Q: The target is a YafQ family toxin of a type II toxin-antitoxin system, from an unclassified Bifidobacterium.

Target sequence: MYELSFSKEFLRDAKKLKKKHYDMGKLYEVFHVLERGDAETLRRKYRDHQLKGDLKAYRELHVEADWLLIYRVEENILLITLMRTGSHDQLLR

Starting nanobody, numbered sequentially: QVQLQESGGGLVQPGGSLRLSCAASGSDVNKYTVGWYRQPPGKQREWVATIYREGFITYADSVKGRFAISRDNAKNTVYLQMNDLKPEDTAVYYCNARLRREDSWGQGTQVTVSS

Structure prediction before any mutation:
């Protein structure tokens, strides 16, 4: 089981999505999949993948079509840090 | 390693309220991600609510709007306030604390919602 941690930026992102009435239950479902380390569900359902270049320390998945979650995995301590979440345009910065 | 003890369960009528307590000892509860789980009769244990170390709170859809998780660091205790209880909320309720490789469970408290 992985431990989840949340960046300050992620917490701000999540608050914005909640105010915009996103279905936050879908995000919480992803938390459980991440905590279990269910790589097959991440790949198949959430199109999880490693980012390229300077961002190769990070992974990206799709909660749904234009709802991204960016995170980092530290396997040696079983820690997943949620970095950002939101639409593609919001996360291009 | 943290030790957990649940309390506050009991028999309650539909529409009623209960507050469950998860008292921690051996370590500070605020270092842990703490979750409430329940096991209905004859069914598998299911997730109810989580409070993360950073204070982020999540709920299962079945209890959202009726249940509230909270943490009191001074009392080293996590609570689950359960309102508008329904027969389907009948279960043994467990708290769980996780930190890195630690995965600690309480022994559970019975909640029965019946007329």

All structures and binding effects here come from computation, not measurement.

What does Y52W do to binding?

A: The binder's Tyr52, in CDR2, rests against target Leu4, Phe6 and Phe31 and hydrogen-bonds to Glu35. Tryptophan is predicted to weaken binding greatly. No reliable pose emerges, perhaps because this version of the loop cannot accommodate a larger ring.

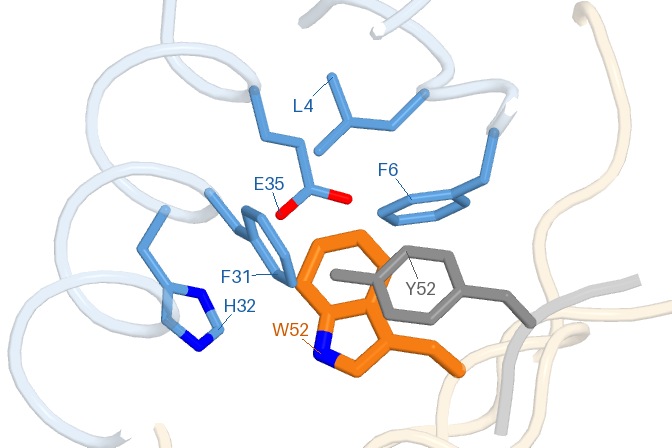
Y52W, with the old side chain gray, the new one orange, and target Leu4, Phe6, Phe31 and Glu35 blue. In every panel, a dashed line is a polar contact in that particular model; the text counts only contacts that most of the models share.

Q: Does Y52L+Y59L+R98F do anything to binding at all?

A: Besides Tyr52, this replaces CDR2's Tyr59, which grazes target Tyr28, and CDR3's Arg98, which forms a salt bridge with target Glu35. Predicted binding falls sharply, with no dependable pose. Losing both polar links to Glu35 could be responsible, though no substitution is isolated.

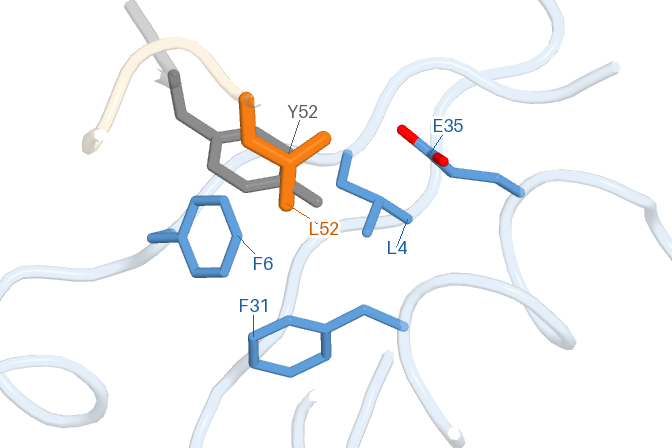
Y52L beside target Leu4, Phe6, Phe31 and Glu35.

Q: I only have budget for mutants that improve binding. Does I57P qualify?

A: Ile57, in CDR2, only brushes target Tyr28. The mutant qualifies: predicted binding goes up, making it the current lead. Pro57 packs against Tyr28, and binder Thr58 gains a hydrogen bond to that residue's backbone. Binder Tyr52 and Glu54 add packing with target Glu35 and Leu11 respectively, while Glu54 loses its hydrogen bonds to target Ser5 and Phe6, and binder Phe56 leaves target Ala14. Proline's restricted backbone may reseat the loop.

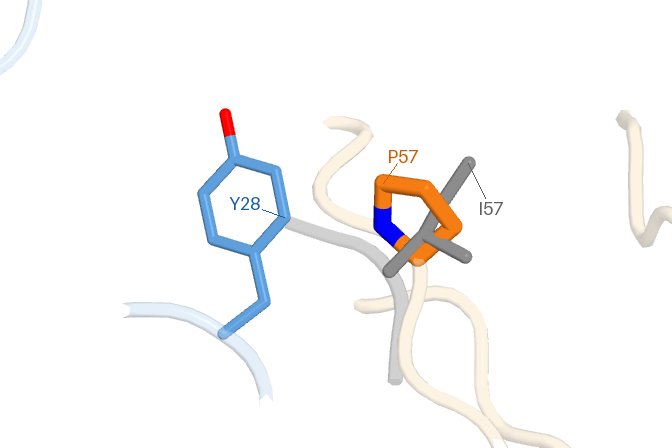
I57P beside target Tyr28, with the old binder overlaid on the new pose.

Q: What would you expect E54Y+P57T+T58A to do, if anything?

A: In CDR2, Glu54 lies against target Phe6 and Leu11, while Pro57 and Thr58 hold target Tyr28. These substitutions probably strengthen binding, and all three enter the current lead. Tyr54 covers the same two hydrophobic residues, which plausibly suit a ring better than a carboxylate. Thr57 hardly reaches Tyr28, Ala58 packs there without the hydrogen bond, and binder Asp61 comes near the like charge of target Glu29. This mutant alone cannot apportion the credit.

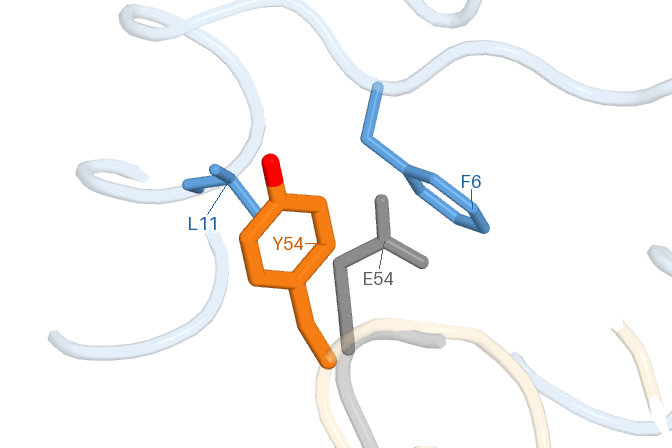
E54Y beside target Phe6 and Leu11.

Q: What does T33R do to the strength of the complex?

A: Thr33, in CDR1, just reaches target Glu35. Nothing notable is predicted, so threonine stays. Arg33 contacts target Met1 and forms a salt bridge with Glu35, but the cost of desolvating and ordering a long charged side chain may cancel the gain.

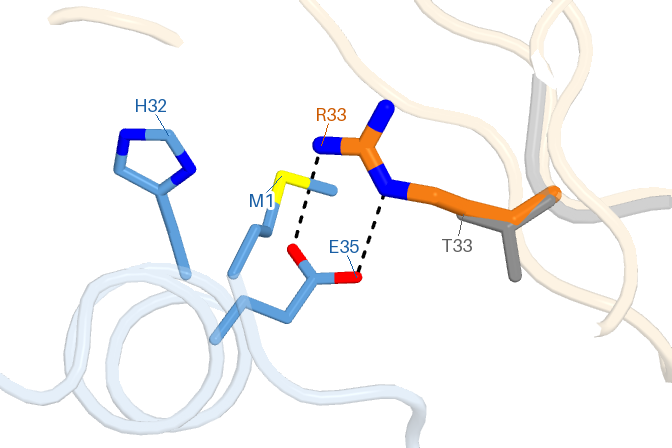
T33R near target Met1, His32 and Glu35.

Q: What does Y52F do to binding?

A: Tyr52 contacts target Leu4, Phe6, Phe31 and Glu35, hydrogen-bonding to the last. Modelled binding becomes much weaker. Phe52 keeps only Leu4 and Phe31, suggesting that the hydroxyl's bond also helps seat the ring.

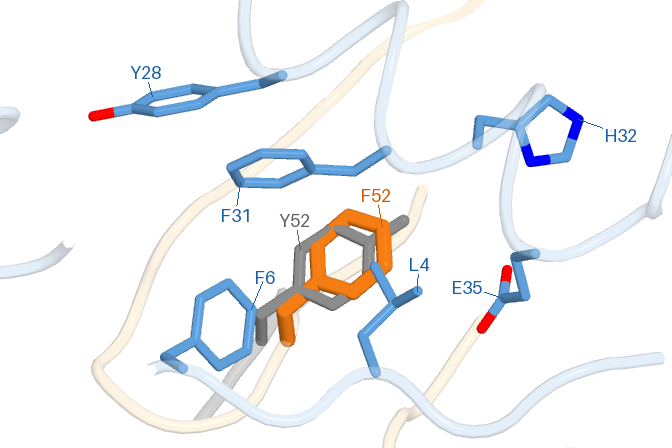
Y52F among target Leu4, Phe6, Phe31 and Glu35.

Q: Does A58I affect binding at all?

A: Ala58 sits against target Tyr28. Yes, isoleucine is predicted to weaken binding severely. No convincing pose remains, possibly because a bulky branched side chain cannot fit where a methyl group did.

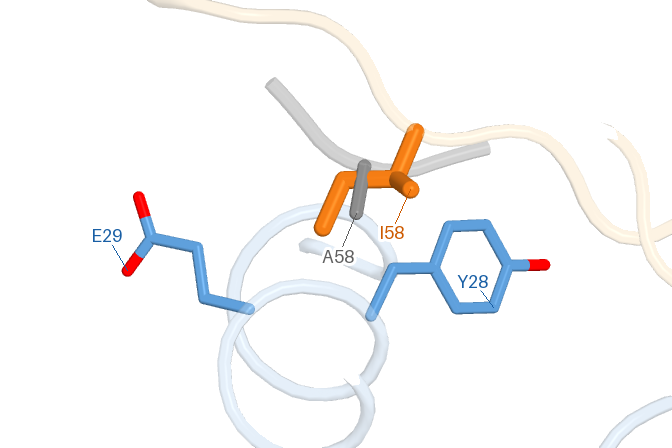
A58I beside target Tyr28 and Glu29.

Q: Does F56T qualify for my budget?

A: Phe56, in CDR2, nestles among target Phe6, Phe10, Leu11, Tyr28 and Phe31. The mutant doesn't qualify; computed binding drops steeply and the pose is uncertain. Threonine is probably too small and polar for this hydrophobic patch.

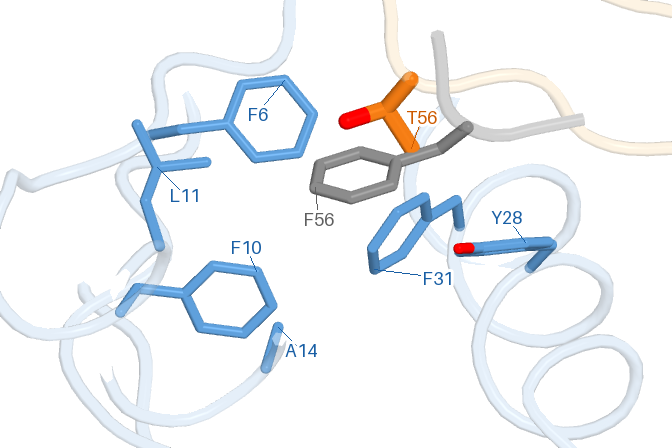
F56T among target Phe6, Phe10, Leu11, Tyr28 and Phe31.

Q: What would you expect from Y54R+A58R+R100Q?

A: Tyr54 covers target Phe6 and Leu11, Ala58 meets target Tyr28, and the backbone of CDR3's Arg100 hydrogen-bonds to target Glu3. Expect far weaker binding, with no settled pose. Long, charged arginines may suit neither the hydrophobic surface nor the space beside Tyr28, but the effects cannot be separated.

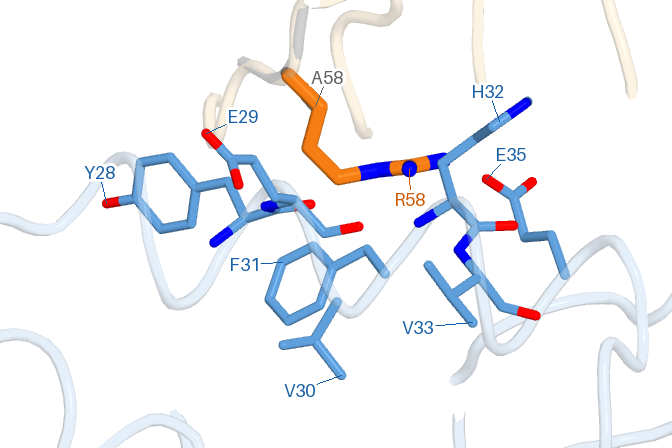
A58R near target Tyr28, Glu29, Phe31 and His32.

Q: What does T33P+Y54F+F56P do to the strength of the complex?

A: Thr33 skims target Glu35, while Tyr54 and Phe56 share target Phe6 and Leu11. The complex is predicted to weaken greatly, leaving its geometry unclear. Losing the Phe56 ring is a plausible cause, though either proline could also distort its loop.

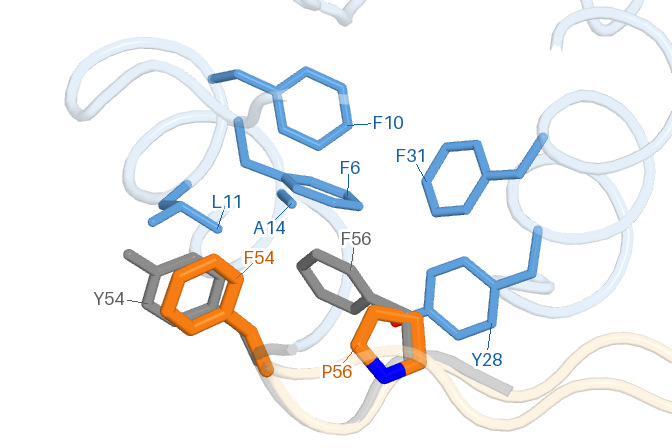
F56P and Y54F near target Phe6, Leu11, Tyr28 and Phe31.

Q: What does Y52N+T57I+R100K do to binding?

A: Tyr52 links the target's hydrophobic patch to Glu35, Thr57 grazes target Tyr28, and Arg100 bonds through its backbone to target Glu3. Predicted binding is far weaker, without a trustworthy pose. Lysine could keep a backbone bond, so the missing ring at 52 is a likelier, though unproven, explanation.

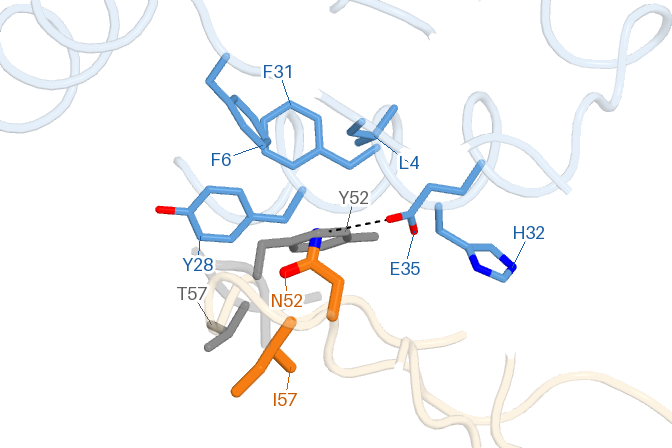
Y52N and T57I near target Phe6, Tyr28, Phe31 and Glu35.

Q: Does Y54E, restoring the original residue, do anything?

A: Tyr54 lies on target Phe6 and Leu11. Yes, reverting it greatly weakens computed binding. Glu54 retains only Phe6. This isolates position 54: the current lead depends on its tyrosine, probably for covering nonpolar surface.

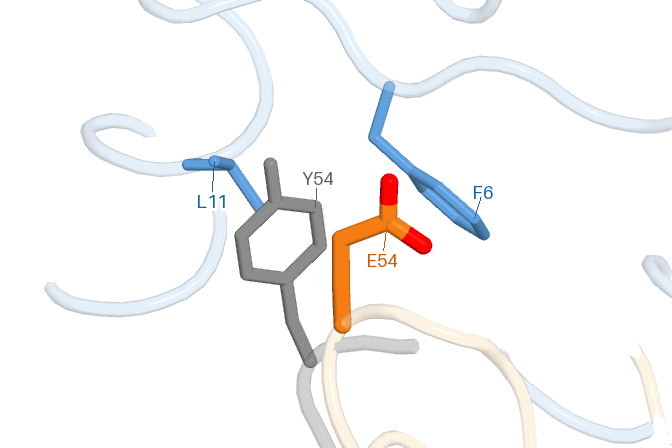
Y54E beside target Phe6 and Leu11.

Q: Does Y52W qualify as an improvement when made on the current lead?

A: Tyr52 still touches target Leu4, Phe6 and Phe31 and bonds to Glu35. The mutant qualifies; predicted binding rises, and it becomes the current lead. Trp52 keeps those contacts and adds target His32, with its indole NH presumably supplying the hydrogen bond to Glu35. The same substitution fares badly in the starting design, so the changes at 54, 57 and 58 apparently let the loop accommodate it.

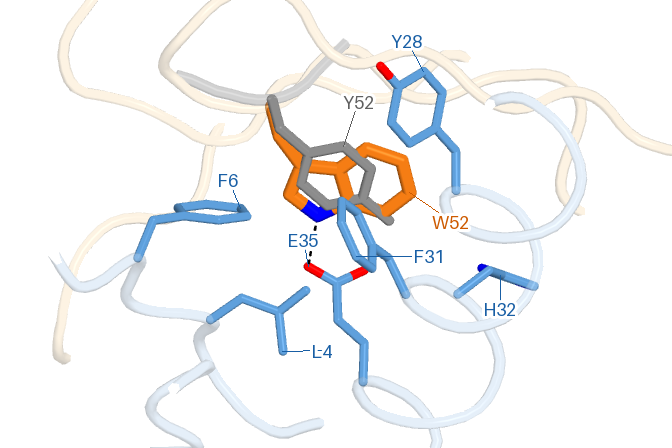
Y52W among target Leu4, Phe6, Phe31, His32 and Glu35.

Q: What would you expect W52E+L99V+R101K to do?

A: Trp52 makes the contacts just described. In CDR3, Leu99 brushes target Glu3, and Arg101 has no consistent partner. Binding is expected to weaken drastically, and no clear pose emerges. Glutamate at 52 removes the ring and may repel target Glu35, although the other substitutions could contribute.

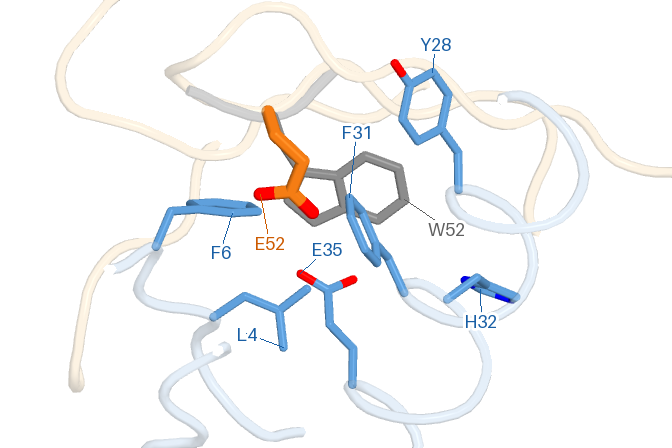
W52E near target Leu4, Phe6, Phe31 and Glu35.

Q: What does Y54H+A58T+R98V do to the strength of the complex?

A: Tyr54 covers target Phe6 and Leu11, and Ala58 meets target Tyr28. Arg98 now lies along target Met1 and hydrogen-bonds to its backbone. The modelled complex is much weaker and has no definite pose. A smaller polar ring, crowding at 58 and a lost hydrogen bond could each play a part.

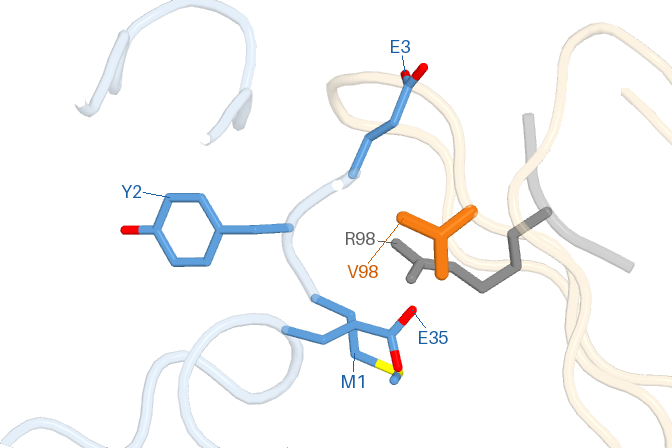
R98V near target Met1, Tyr2, Glu3 and Glu35.

Q: What does R98T alone do to binding?

A: It replaces the arginine holding target Met1, and predicted binding weakens sharply. Thr98 makes no lasting contact with the target, probably because it is too short to reach.

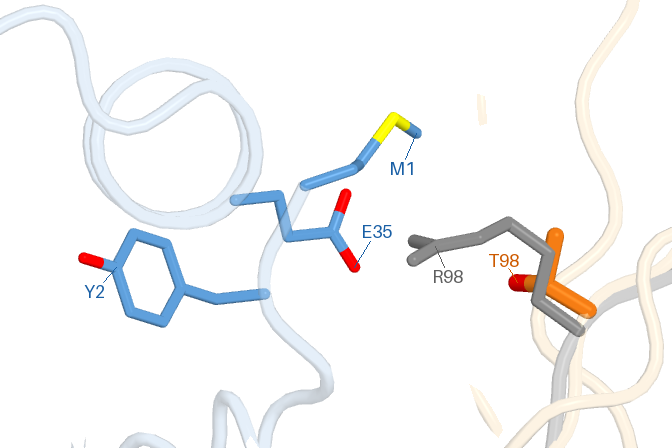
R98T near target Met1, Tyr2 and Glu35.

Q: Does F56L make any difference?

A: Phe56 remains surrounded by target Phe6, Phe10, Leu11, Tyr28 and Phe31. Yes, computed binding is far weaker, with no reliable pose. Leucine is hydrophobic too, so this largely aromatic patch seems to need the ring's size or flat shape.

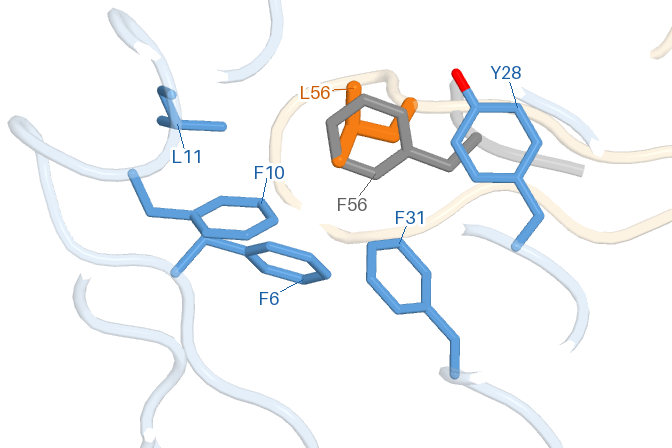
F56L among target Phe6, Phe10, Leu11, Tyr28 and Phe31.

Q: Does F56V earn a place in my budget?

A: It takes the same ring out of the same patch. It doesn't qualify; predicted binding plunges and the binder's placement is unresolved. Valine is shorter still and would likely leave a gap.

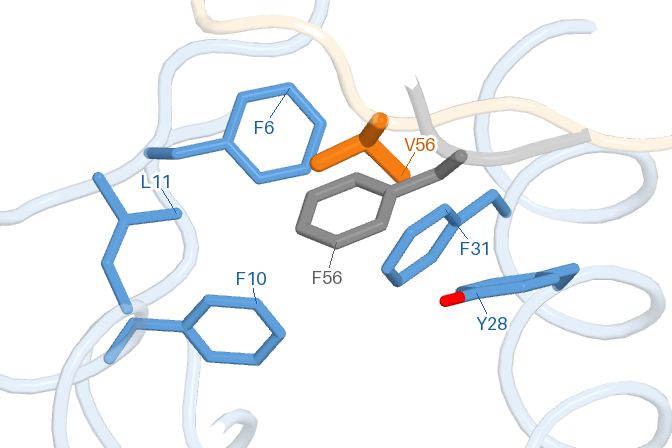
F56V among target Phe6, Phe10, Leu11, Tyr28 and Phe31.

Q: What would you expect from F56T with Trp52 present?

A: Phe56 shares target Phe6 and Phe31 with Trp52. Expect much weaker binding again, with no convincing pose. The larger ring at 52 apparently cannot make up for losing the one at 56.

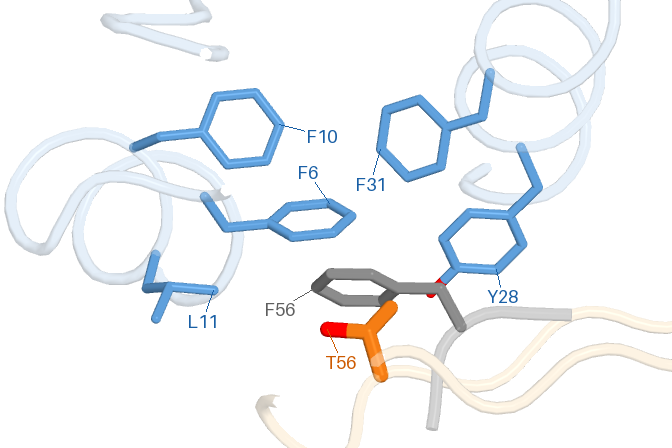
F56T beside target Phe6, Phe10, Leu11, Tyr28 and Phe31.

Q: Which design comes out best overall?

A: The one carrying Y52W+E54Y+I57T+T58A, all in CDR2. It is predicted to bind far better than the start, with a confidently modelled interface.

Final sequence: QVQLQESGGGLVQPGGSLRLSCAASGSDVNKYTVGWYRQPPGKQREWVATIWRYGFTAYADSVKGRFAISRDNAKNTVYLQMNDLKPEDTAVYYCNARLRREDSWGQGTQVTVSS

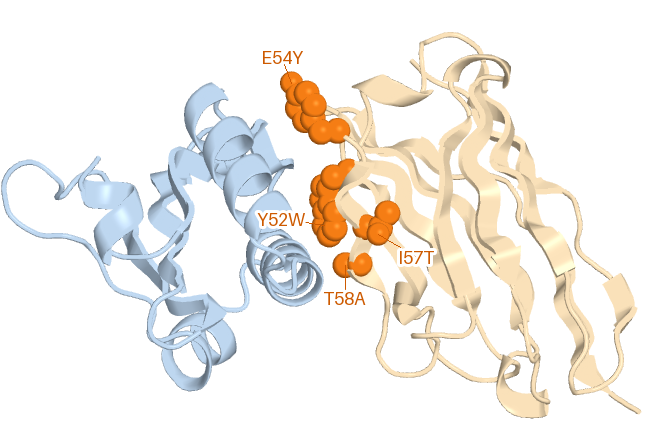
The final complex, with the target pale blue, the binder pale orange and the substituted side chains as orange spheres.

Q: What does this target want from a binder?

A: The predictions favor aromatic CDR2 side chains on the hydrophobic face formed by the target's first strand and neighboring helices. Binder Phe56 fills the patch between target Phe6, Phe10, Leu11, Tyr28 and Phe31, and binder Tyr54 extends the cover over Phe6 and Leu11. Position 52 does best with a ring that can donate a hydrogen bond to target Glu35: tyrosine in the starting loop, tryptophan in the altered one.

They also favor a small residue at 58 against target Tyr28, and arginine's reach at 98 toward target Met1. Around these, framework Trp47 rests on target His32, framework Lys64 pairs with target Glu29, and the backbone of binder Arg100 bonds to target Glu3.

They argue against shrinking 56 or 98, removing the donor at 52, or putting charge at 54 or bulk at 58. An extra salt bridge need not help, and a substitution that fails in one loop may deserve another try once its neighbors change.